# Sequence edits in a minibinder against a bacterial acylphosphatase

The target was a bacterial acylphosphatase, a member of a family of small enzymes that hydrolyse acyl phosphates. The binder was an 88-residue helical minibinder. Structures and outcomes alike came from a computational model that scored predicted interfaces; nothing here was measured, and whether any design binds is unknown. Each design was compared with the parent sequence, meaning the best one so far.

Target sequence: MPTRFEVSGLVQGVGYRYYVYRQAARLGVCGYVRNQPDGSVEVVAEGTPDALRELEDLLRRGPAHAQVIRVVRCPIEAVSVGADFRIEV

Starting binder sequence: QNYLLSDEVLREIVAEIPPSPQIRPFKEMMKDSGYLKIFKEIYEKVKDFYGSGKIYDLLKEQMEKKGLGSLMFDFVEDVILIAIKRAQ

Modelled complex:
């Protein structure tokens, strides 16, 4: 069951998508990360409960120069995210 | 398939990226043919790795090699990945 995170703050233009890709790849998490028109970042992730908990903590931290204000777990309809983690543009 | 990225296509892609205060300086930069050439060189190095997670690491490496600052990374990702996606 995939989980959707919505990340708010100063999170675009600071390498956030690549940071998320690197963490997801390390954790064996599949899904995608995408910049939203409102300035937030969407992360859709599927993995073990432990991997998703760790990913959420890393999302709150962010890379250098990011200022993460909020990470919200959002409901999502069940969809397959595939076998890899992608940056969606 | 023709995988070449022309100046015209690159300018079209840049125009499609929504403006913002963070992005506007980079969109202005892309009016310079020197930067268009740099982006085409990056594209040529990474285009064949589409569909592989390796592409993101290679893109990061190519940006650093060309001296592009970390603030540009999201813009470069957008432009290059869109260009590759259009070539599919």
């Amino acid at each position: 069951m995939p989980t959707r995170f919505e990340v708010s703050g100063l999170v675009q233009g600071v390498g956030y998508r690549y940071y998320v890709y690197r963490q997801a790849a390390r954790l064996g998490v599949c899904g995608y990360v995408r910049n939203q028109p409102d300035g937030s970042v969407e992360v859709v992730a599927e993995g073990t409960p432990d991997a998703l908990r760790e990913l959420e903590d890393l999302l709150r931290r962010g890379p250098a120069h990011a200022q993460v204000i909020r990470v919200v777990r959002c409901p999502i309809e069940a969809v397959s995210v595939g076998a890899d983690f992608r940056i969606e543009v | 398939q023709n995988y070449l990225l022309s100046d015209e296509v690159l300018r079209e892609i840049v125009a499609e990226i929504p403006p913002s205060p963070q992005i506007r300086p980079f969109k202005e930069m892309m009016k310079d043919s020197g930067y268009l050439k740099i982006f085409k060189e990056i594209y040529e190095k990474v285009k064949d790795f589409y569909g592989s997670g390796k592409i993101y690491d290679l893109l990061k490496e190519q940006m650093e090699k060309k001296g592009l600052g970390s603030l540009m990374f999201d813009f470069v990702e957008d432009v290059i990945l869109i260009a590759i996606k259009r070539a599919q």

The modelled site combined three surfaces of the target: a helix presenting Arg17, Tyr18 and Tyr21, a neighbouring loop around Gly13, and a strand with Arg86 and Ile87 that ran on to Val89. The binder met them mainly with its helices 4 and 5. Helix 4 supplied Tyr56, Asp57 and Lys60, and helix 5 supplied Phe73, Asp74, Glu77, Asp78, Leu81 and Ile82.

## 1. Y56W and D78N

The first design combined Y56W on helix 4 with D78N on helix 5. In the parent sequence, Tyr56 packed against the target's Tyr18, Tyr21, Arg86 and Ile87, and its side chain hydrogen-bonded to the backbone of Ile87. Asp78 formed a salt bridge with the target's Arg17. Together the edits were predicted to be strongly damaging, and the parent was kept. The model no longer placed the binder with confidence, so no new contacts can be described. Asparagine is uncharged and could not have kept the salt bridge, which may have contributed.

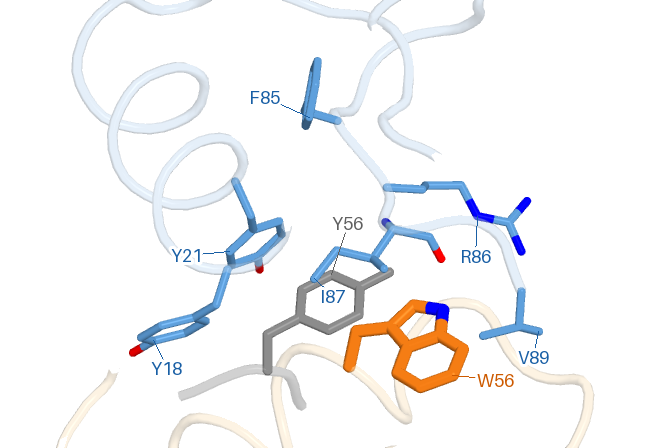
Close-up of Y56W, with the old side chain in gray, the new one in orange and target residues, including Tyr18, Tyr21, Arg86 and Ile87, in blue. Each close-up shows one of several predicted models, with close polar atoms joined by dashes; the discussion ignores those that don't recur across predictions.

## 2. G51S and Y56R

Here G51S, in the loop before helix 4, accompanied Y56R. Gly51 made only marginal contact with the target's Asp84, whereas Tyr56 held the same central position against Tyr18, Tyr21, Arg86 and Ile87. The design underperformed the parent in silico by a wide margin and was not carried forward. Its binding pose was too uncertain to interpret. A likely factor is that arginine put a positive charge near the target's own Arg86, in place of an aromatic ring.

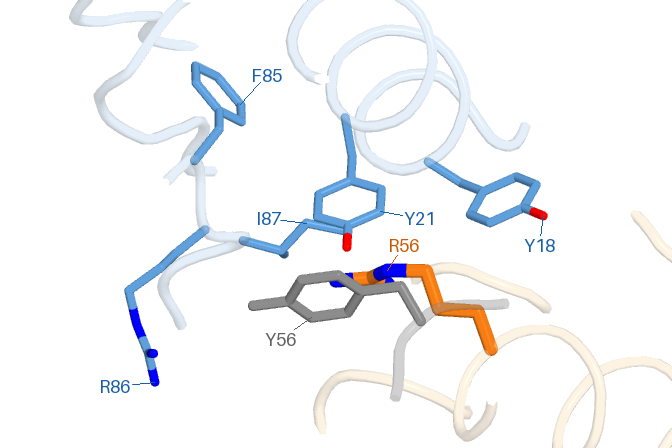
Close-up of Y56R, with the target's Tyr18, Tyr21, Arg86 and Ile87 among the residues drawn.

## 3. Y56M and D74S

This design paired Y56M with D74S on helix 5. Tyr56 had the contacts already described. Asp74 packed against the target's Gly13 and hydrogen-bonded through its side chain to that residue's backbone, while its own backbone hydrogen-bonded to Arg17. The edits were expected to reduce affinity greatly, so the parent stayed in place. Once more the model gave no reliable arrangement at the interface. Methionine is nonpolar and could not have replaced tyrosine's side-chain hydrogen bond, though the share of each edit is unknown.

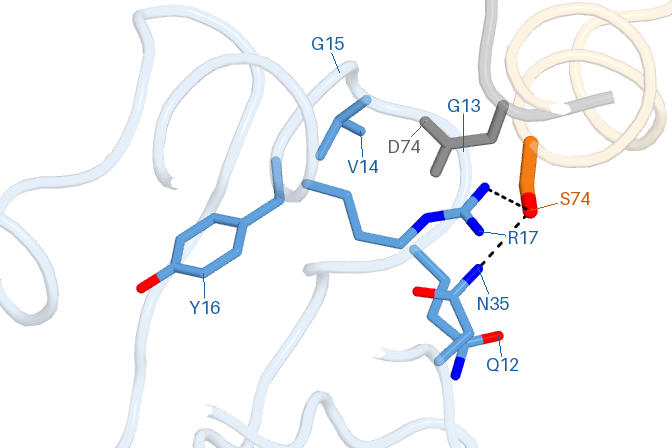
Close-up of D74S, with the target's Gly13, Val14, Gly15 and Arg17 among the residues drawn.

## 4. G53T and E77I

The edits were G53T, on helix 4, and E77I, on helix 5. Gly53 made a backbone hydrogen bond to the target's Tyr21, and Glu77 a salt bridge with Arg17. The pair was predicted to be advantageous, and both edits were carried forward.

Thr53 kept the backbone hydrogen bond and added packing against Asp84. Ile77 gave up the salt bridge and packed against the target's Ile87. Elsewhere, Gln22 came to rest against Leu10, Leu71 against His65, and the backbone of Gly51 hydrogen-bonded to Arg86; Leu81 lost its contact with Ile87. Matching a nonpolar side chain to the nonpolar Ile87 probably helped, but the two edits were not tested apart.

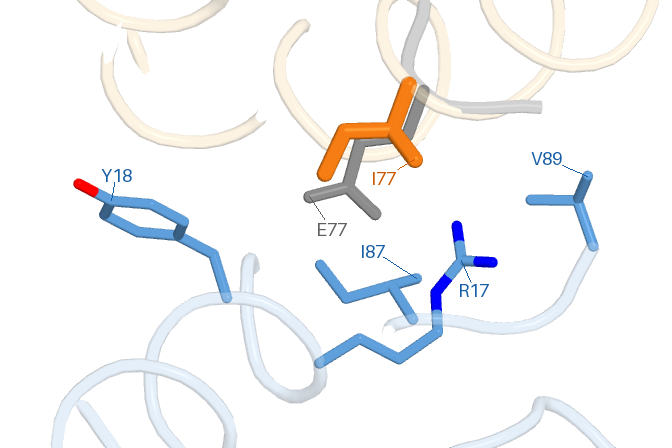
Close-up of E77I, with the target's Arg17, Tyr18, Ile87 and Val89 drawn.

## 5. Y56H and D78Y

With Thr53 and Ile77 now in the parent, the next edits were Y56H and D78Y. Tyr56 still packed against Tyr18, Tyr21, Arg86 and Ile87 of the target and bonded to the backbone of Ile87; Asp78 still paired with Arg17. The predicted effect was strongly negative, and neither edit was kept. The new interface could not be resolved. Tyrosine at 78 lacks the negative charge that had faced Arg17, a plausible part of the loss.

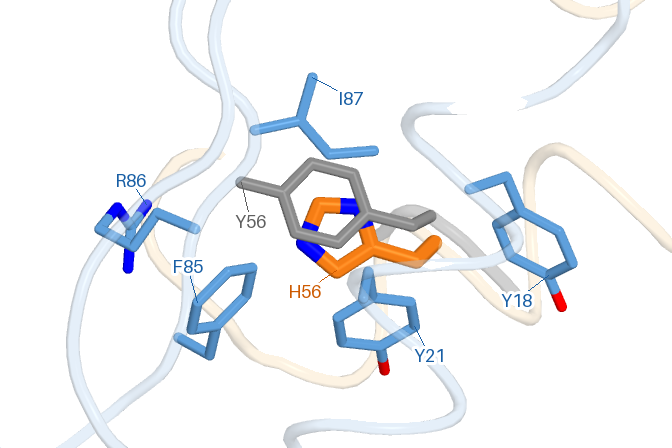
Close-up of Y56H, laid onto the earlier design's pose, with the target's Tyr18, Tyr21, Arg86 and Ile87 among the residues drawn.

## 6. L71Q and D74P

Both edits, L71Q and D74P, lay on helix 5. Leu71 packed against the target's His65. The side chain of Asp74 now hydrogen-bonded to the backbones of Gly13, Val14 and Gly15, and its backbone still bonded to Arg17. The combination was predicted to be very harmful, leaving the parent unchanged. No trustworthy pose emerged. Proline's side chain has no polar group, so it could not have made the bonds of the aspartate to the loop, which may explain some of the drop.

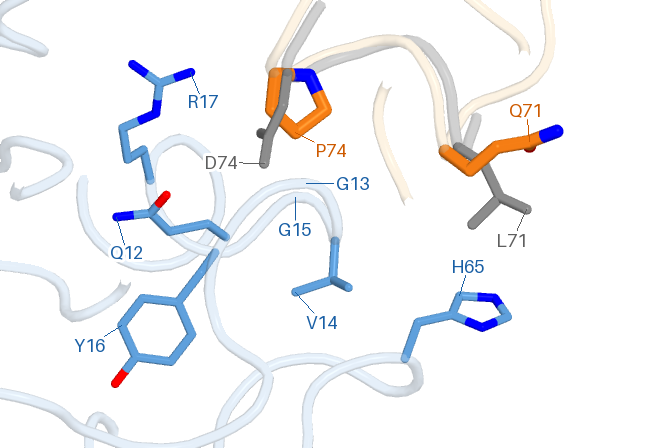
Close-up of D74P and L71Q, laid onto the earlier design's pose, with the target's Gly13, Gly15, Arg17 and His65 among the residues drawn.

## 7. Y56W and L71I

Y56W was tried again, this time beside L71I. Tyr56 retained its contacts with the helix and strand of the target, and Leu71 its packing against His65. In silico the design fell far below the parent sequence, which was retained. The binder's placement was again unclear. Tryptophan is larger than tyrosine and may not have fitted this crowded position, although L71I could also have contributed.

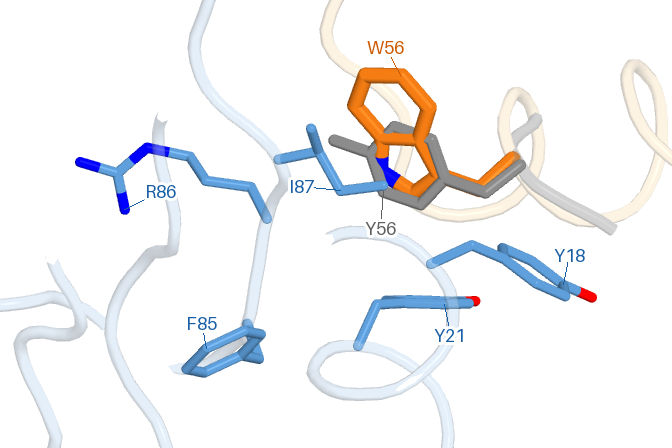
Close-up of Y56W, with the target's Tyr18, Tyr21, Arg86 and Ile87 among the residues drawn.

## 8. K40N and K85Q

K40N changed a helix 3 residue with no steady target contact. K85Q changed a residue on helix 5 whose side chain hydrogen-bonded to the backbone of the target's Val89. The pair was predicted to be tolerated, with essentially no change, and the parent was not replaced. Asn40 remained clear of the target, and Gln85 came only marginally near Val89. The hydrogen bond of Lys85 therefore seems to have counted for little in the model.

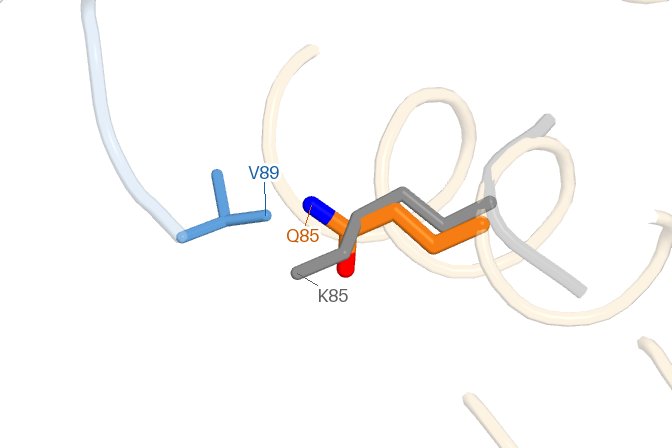
Close-up of K85Q, with the target's Val89 drawn.

## 9. L71I and D74S

Two edits seen earlier with other partners, L71I and D74S, were now combined. Leu71 packed against the target's His65, and Asp74 bonded through its side chain to the loop backbone at Gly13, Val14 and Gly15. The design was expected to reduce affinity, though less severely than the heaviest losses so far, and the parent stood.

The pose was clear this time. Ile71 left His65 and only grazed Gly13. Ser74 kept its packing on Gly13 and its backbone bond to Arg17, and gained a side-chain hydrogen bond to Arg17, but its bonds to the loop backbone were gone. The shorter, uncharged serine was probably a poorer partner for that loop.

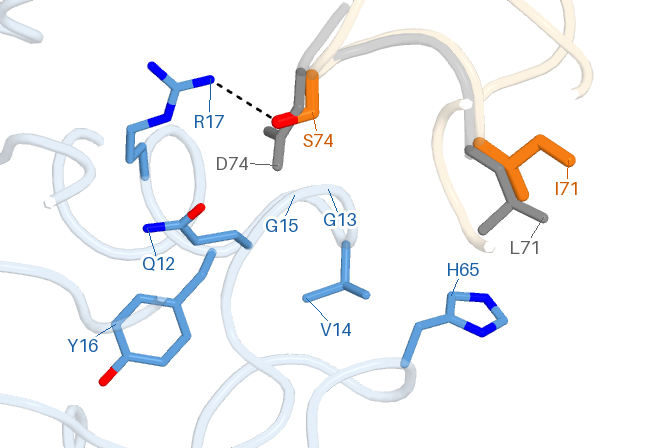
Close-up of D74S and L71I, with the target's Gly13, Gly15, Arg17 and His65 among the residues drawn.

## 10. D57Q and K85A

The edits here were D57Q on helix 4 and K85A on helix 5. Asp57 hydrogen-bonded to the target's Tyr18 and Tyr21 and packed against Tyr21, while Lys85 bonded to the backbone of Val89. The model rated the design as severely damaging, and the parent was retained. It offered no dependable contacts for the new residues. Since K85Q had been harmless, suspicion falls more on D57Q, where glutamine is longer and uncharged, but the edits were not separated.

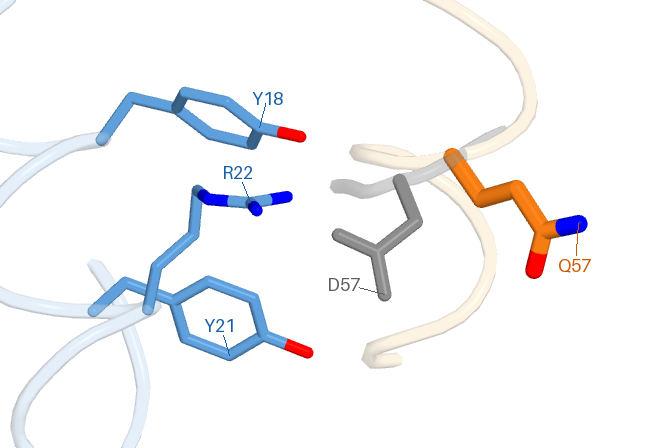
Close-up of D57Q, with the target's Tyr18, Tyr21 and Arg22 drawn.

## 11. L36Q and S70E

L36Q on helix 3 and S70E on helix 5 both altered residues without a steady target contact. The design outperformed the parent in silico, and both edits were carried forward. Neither Gln36 nor Glu70 gained a steady contact of its own. The only recorded shift was a backbone hydrogen bond to the target's Arg86, which passed from Gly51 to Tyr50. These contacts do not explain the improvement.

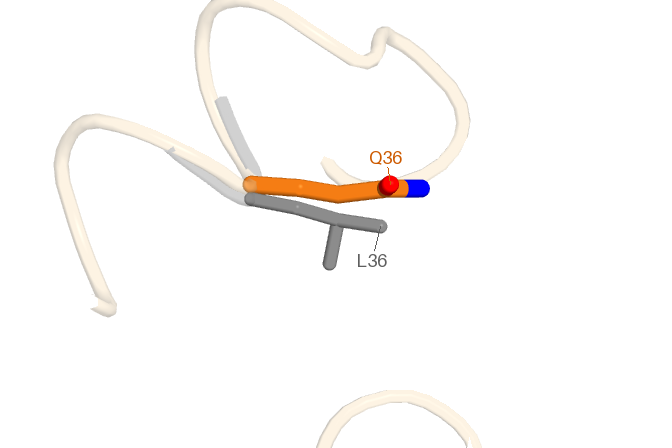
Close-up of L36Q, with no target residue close enough to be drawn.

## 12. F73K and D74E

Neighbouring residues on helix 5 changed together: F73K and D74E. Phe73 packed against the target's Tyr18; Asp74 hydrogen-bonded to the backbones of Gly13 and Gly15 and packed on Gly13. The predicted effect was strongly negative, and the parent was kept.

Lys73 still packed against Tyr18. Glu74 gained a salt bridge with Arg17 and side-chain bonds to the backbones of Tyr16, Arg17 and Tyr18, but lost its bond to Gly13. New contacts also arose from Ser20, Gln22 and Glu70. Meanwhile the backbone bonds of Tyr50 to Arg86 and Thr53 to Tyr21 disappeared, as did the packing of Tyr56 on Tyr18. The longer glutamate may have disturbed the fit, and added contacts did not compensate.

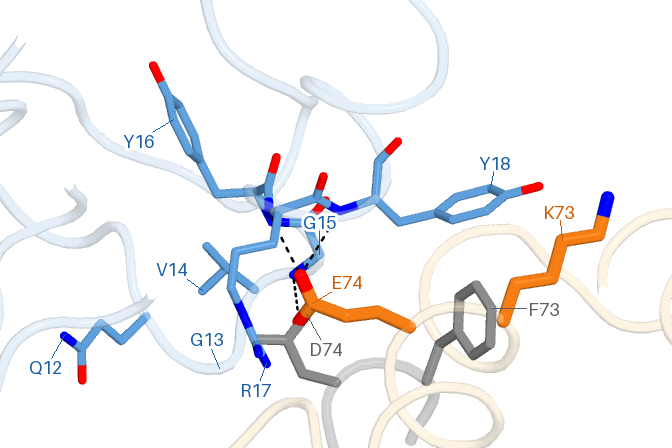
Close-up of D74E and F73K, with the target's Gly13, Gly15, Arg17 and Tyr18 among the residues drawn.

## 13. G51R and F73L

G51R altered the loop before helix 4, and F73L altered helix 5. Gly51 lay at the edge of contact with the target's Arg86, and Phe73 packed against Tyr18. The pair was predicted to be helpful and became part of the parent sequence. Arg51 still had only a marginal contact with Arg86, and Leu73 still packed against Tyr18. Leucine is smaller but also nonpolar, which fits the preserved packing; the gain itself is not explained by the contacts.

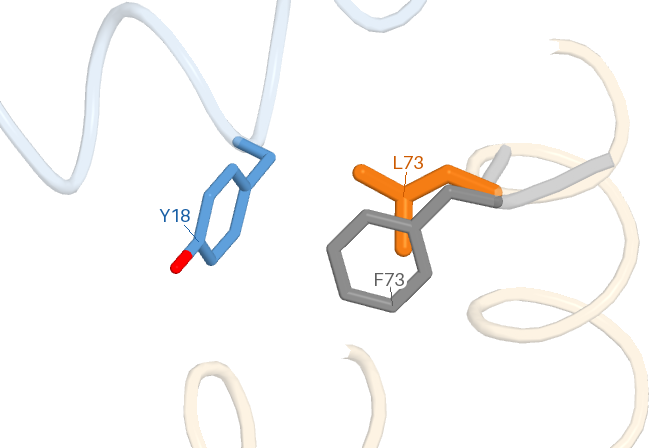
Close-up of F73L, with the target's Tyr18 drawn.

## 14. L73F and D74E

L73F restored the original phenylalanine, and D74E came with it. Leu73 packed against the target's Tyr18, and Asp74 held the backbones of Gly13 and Gly15 through its side chain. The result was a large predicted loss, so the parent was unchanged.

Phe73 packed against Tyr18 as before. Glu74 packed on Gly13 and Gly15 and formed a salt bridge with Arg17, but no longer hydrogen-bonded to the loop backbone. Contacts of Gln22 with Gly13, Thr53 with Arg86 and Leu71 with His65 were also lost. Glutamate's extra length is a plausible cause, since phenylalanine had been present in earlier parents.

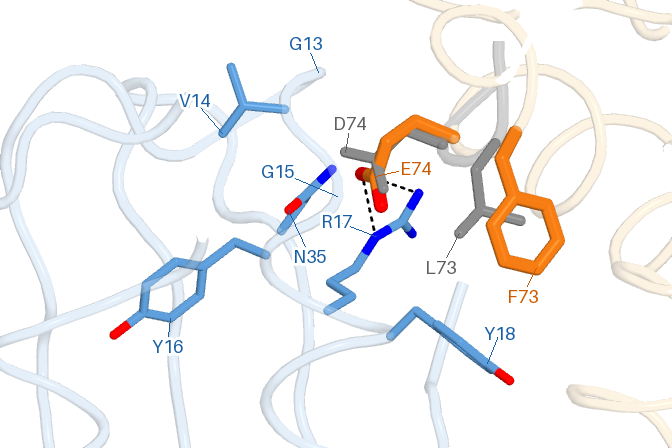
Close-up of D74E and L73F, with the target's Gly13, Gly15, Arg17 and Tyr18 among the residues drawn.

## 15. I77E and K85L

I77E returned position 77 to its original glutamate, alongside K85L. Ile77 packed against the target's Ile87, and Lys85 bonded to the backbone of Val89. Affinity was expected to fall sharply, and neither edit was adopted. Glu77 regained its salt bridge with Arg17 and added hydrogen bonds to Asn35 and to the backbone of Gly13, all on the target. Leu85 made only slight contact with Gly15, and Gln22 lost Gly13. The polar gains apparently did not repay the loss of nonpolar packing on Ile87, though K85L may have added to the harm.

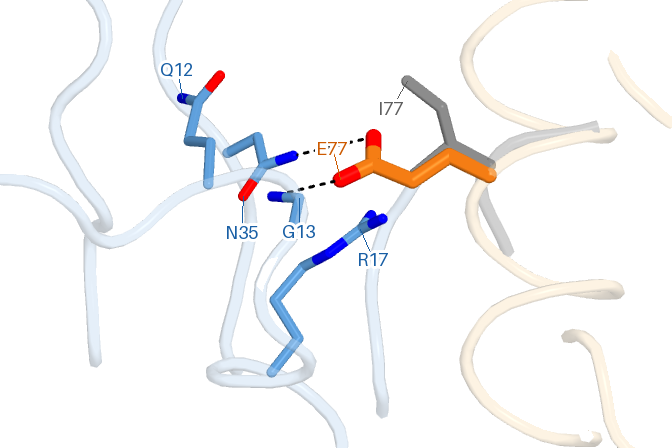
Close-up of I77E, with the old binder laid onto the new pose and the target's Gln12, Gly13, Arg17 and Asn35 drawn.

## 16. K60W and K85V

The edits were K60W on helix 4 and K85V on helix 5. Lys60 packed against the target's Tyr18, and Lys85 kept its bond to the backbone of Val89. The design was predicted to be harmful, to a plain rather than extreme degree, and the parent remained. Trp60 still packed against Tyr18, Val85 had no steady contact, and Thr53 lost its packing on Arg86. Tryptophan's bulk may have disturbed the surroundings, but the contacts do not settle which edit mattered.

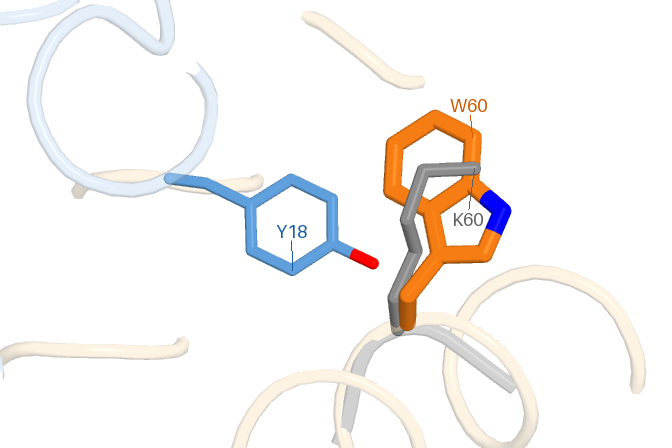
Close-up of K60W, with the target's Tyr18 drawn.

## The best design

The best design overall was the parent that emerged from design 13. It differed from the start by L36Q, G51R, G53T, S70E, F73L and E77I, and was predicted to be far better than the starting sequence, with a confident modelled interface.

Final binder sequence: QNYLLSDEVLREIVAEIPPSPQIRPFKEMMKDSGYQKIFKEIYEKVKDFYRSTKIYDLLKEQMEKKGLGELMLDFVIDVILIAIKRAQ

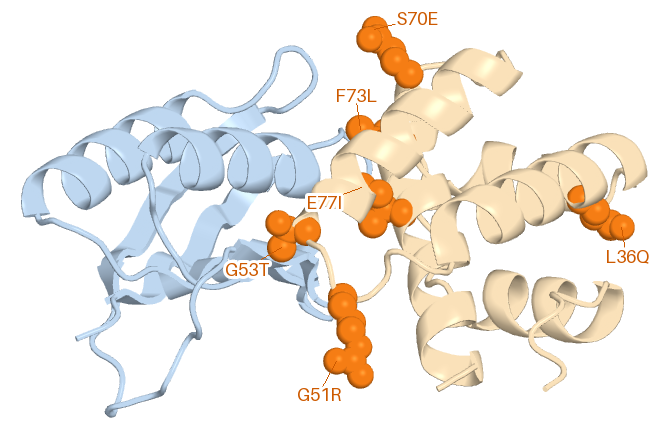
The whole final complex, with the target in pale blue, the binder in pale orange and the side chains that differ from the start as orange spheres.

## What this target wants from a binder

The predictions favored a tyrosine at binder position 56, set among the target's Tyr18, Tyr21, Arg86 and Ile87. Tryptophan, arginine, methionine and histidine all appeared in heavily penalised designs, though always beside a second edit. Position 74 favored aspartate, short and acidic, facing the loop at Gly13 to Gly15. Serine, proline and glutamate all accompanied losses, and glutamate's salt bridge with Arg17 did not rescue it.

Position 77 favored a nonpolar side chain against Ile87: isoleucine came in with a gain, and the return to glutamate came with a large loss. Position 73 suited a nonpolar residue against Tyr18, with leucine in the best design and phenylalanine workable before it. Leucine at 71, near His65, and aspartate at 57, near the two tyrosines, are best kept, but the evidence is entangled with partner edits. The same caution applies to Asp78, whose replacements were tried only alongside changes at Tyr56.

Position 85 tolerated glutamine; alanine, leucine and valine were seen only in losing pairs. The gain with L36Q and S70E shows that residues away from the interface can matter in the model without an evident contact. Above all, the predictions favor preserving the Tyr56 and Asp74 anchors and nonpolar packing on Ile87, and avoiding polar contacts added at their expense.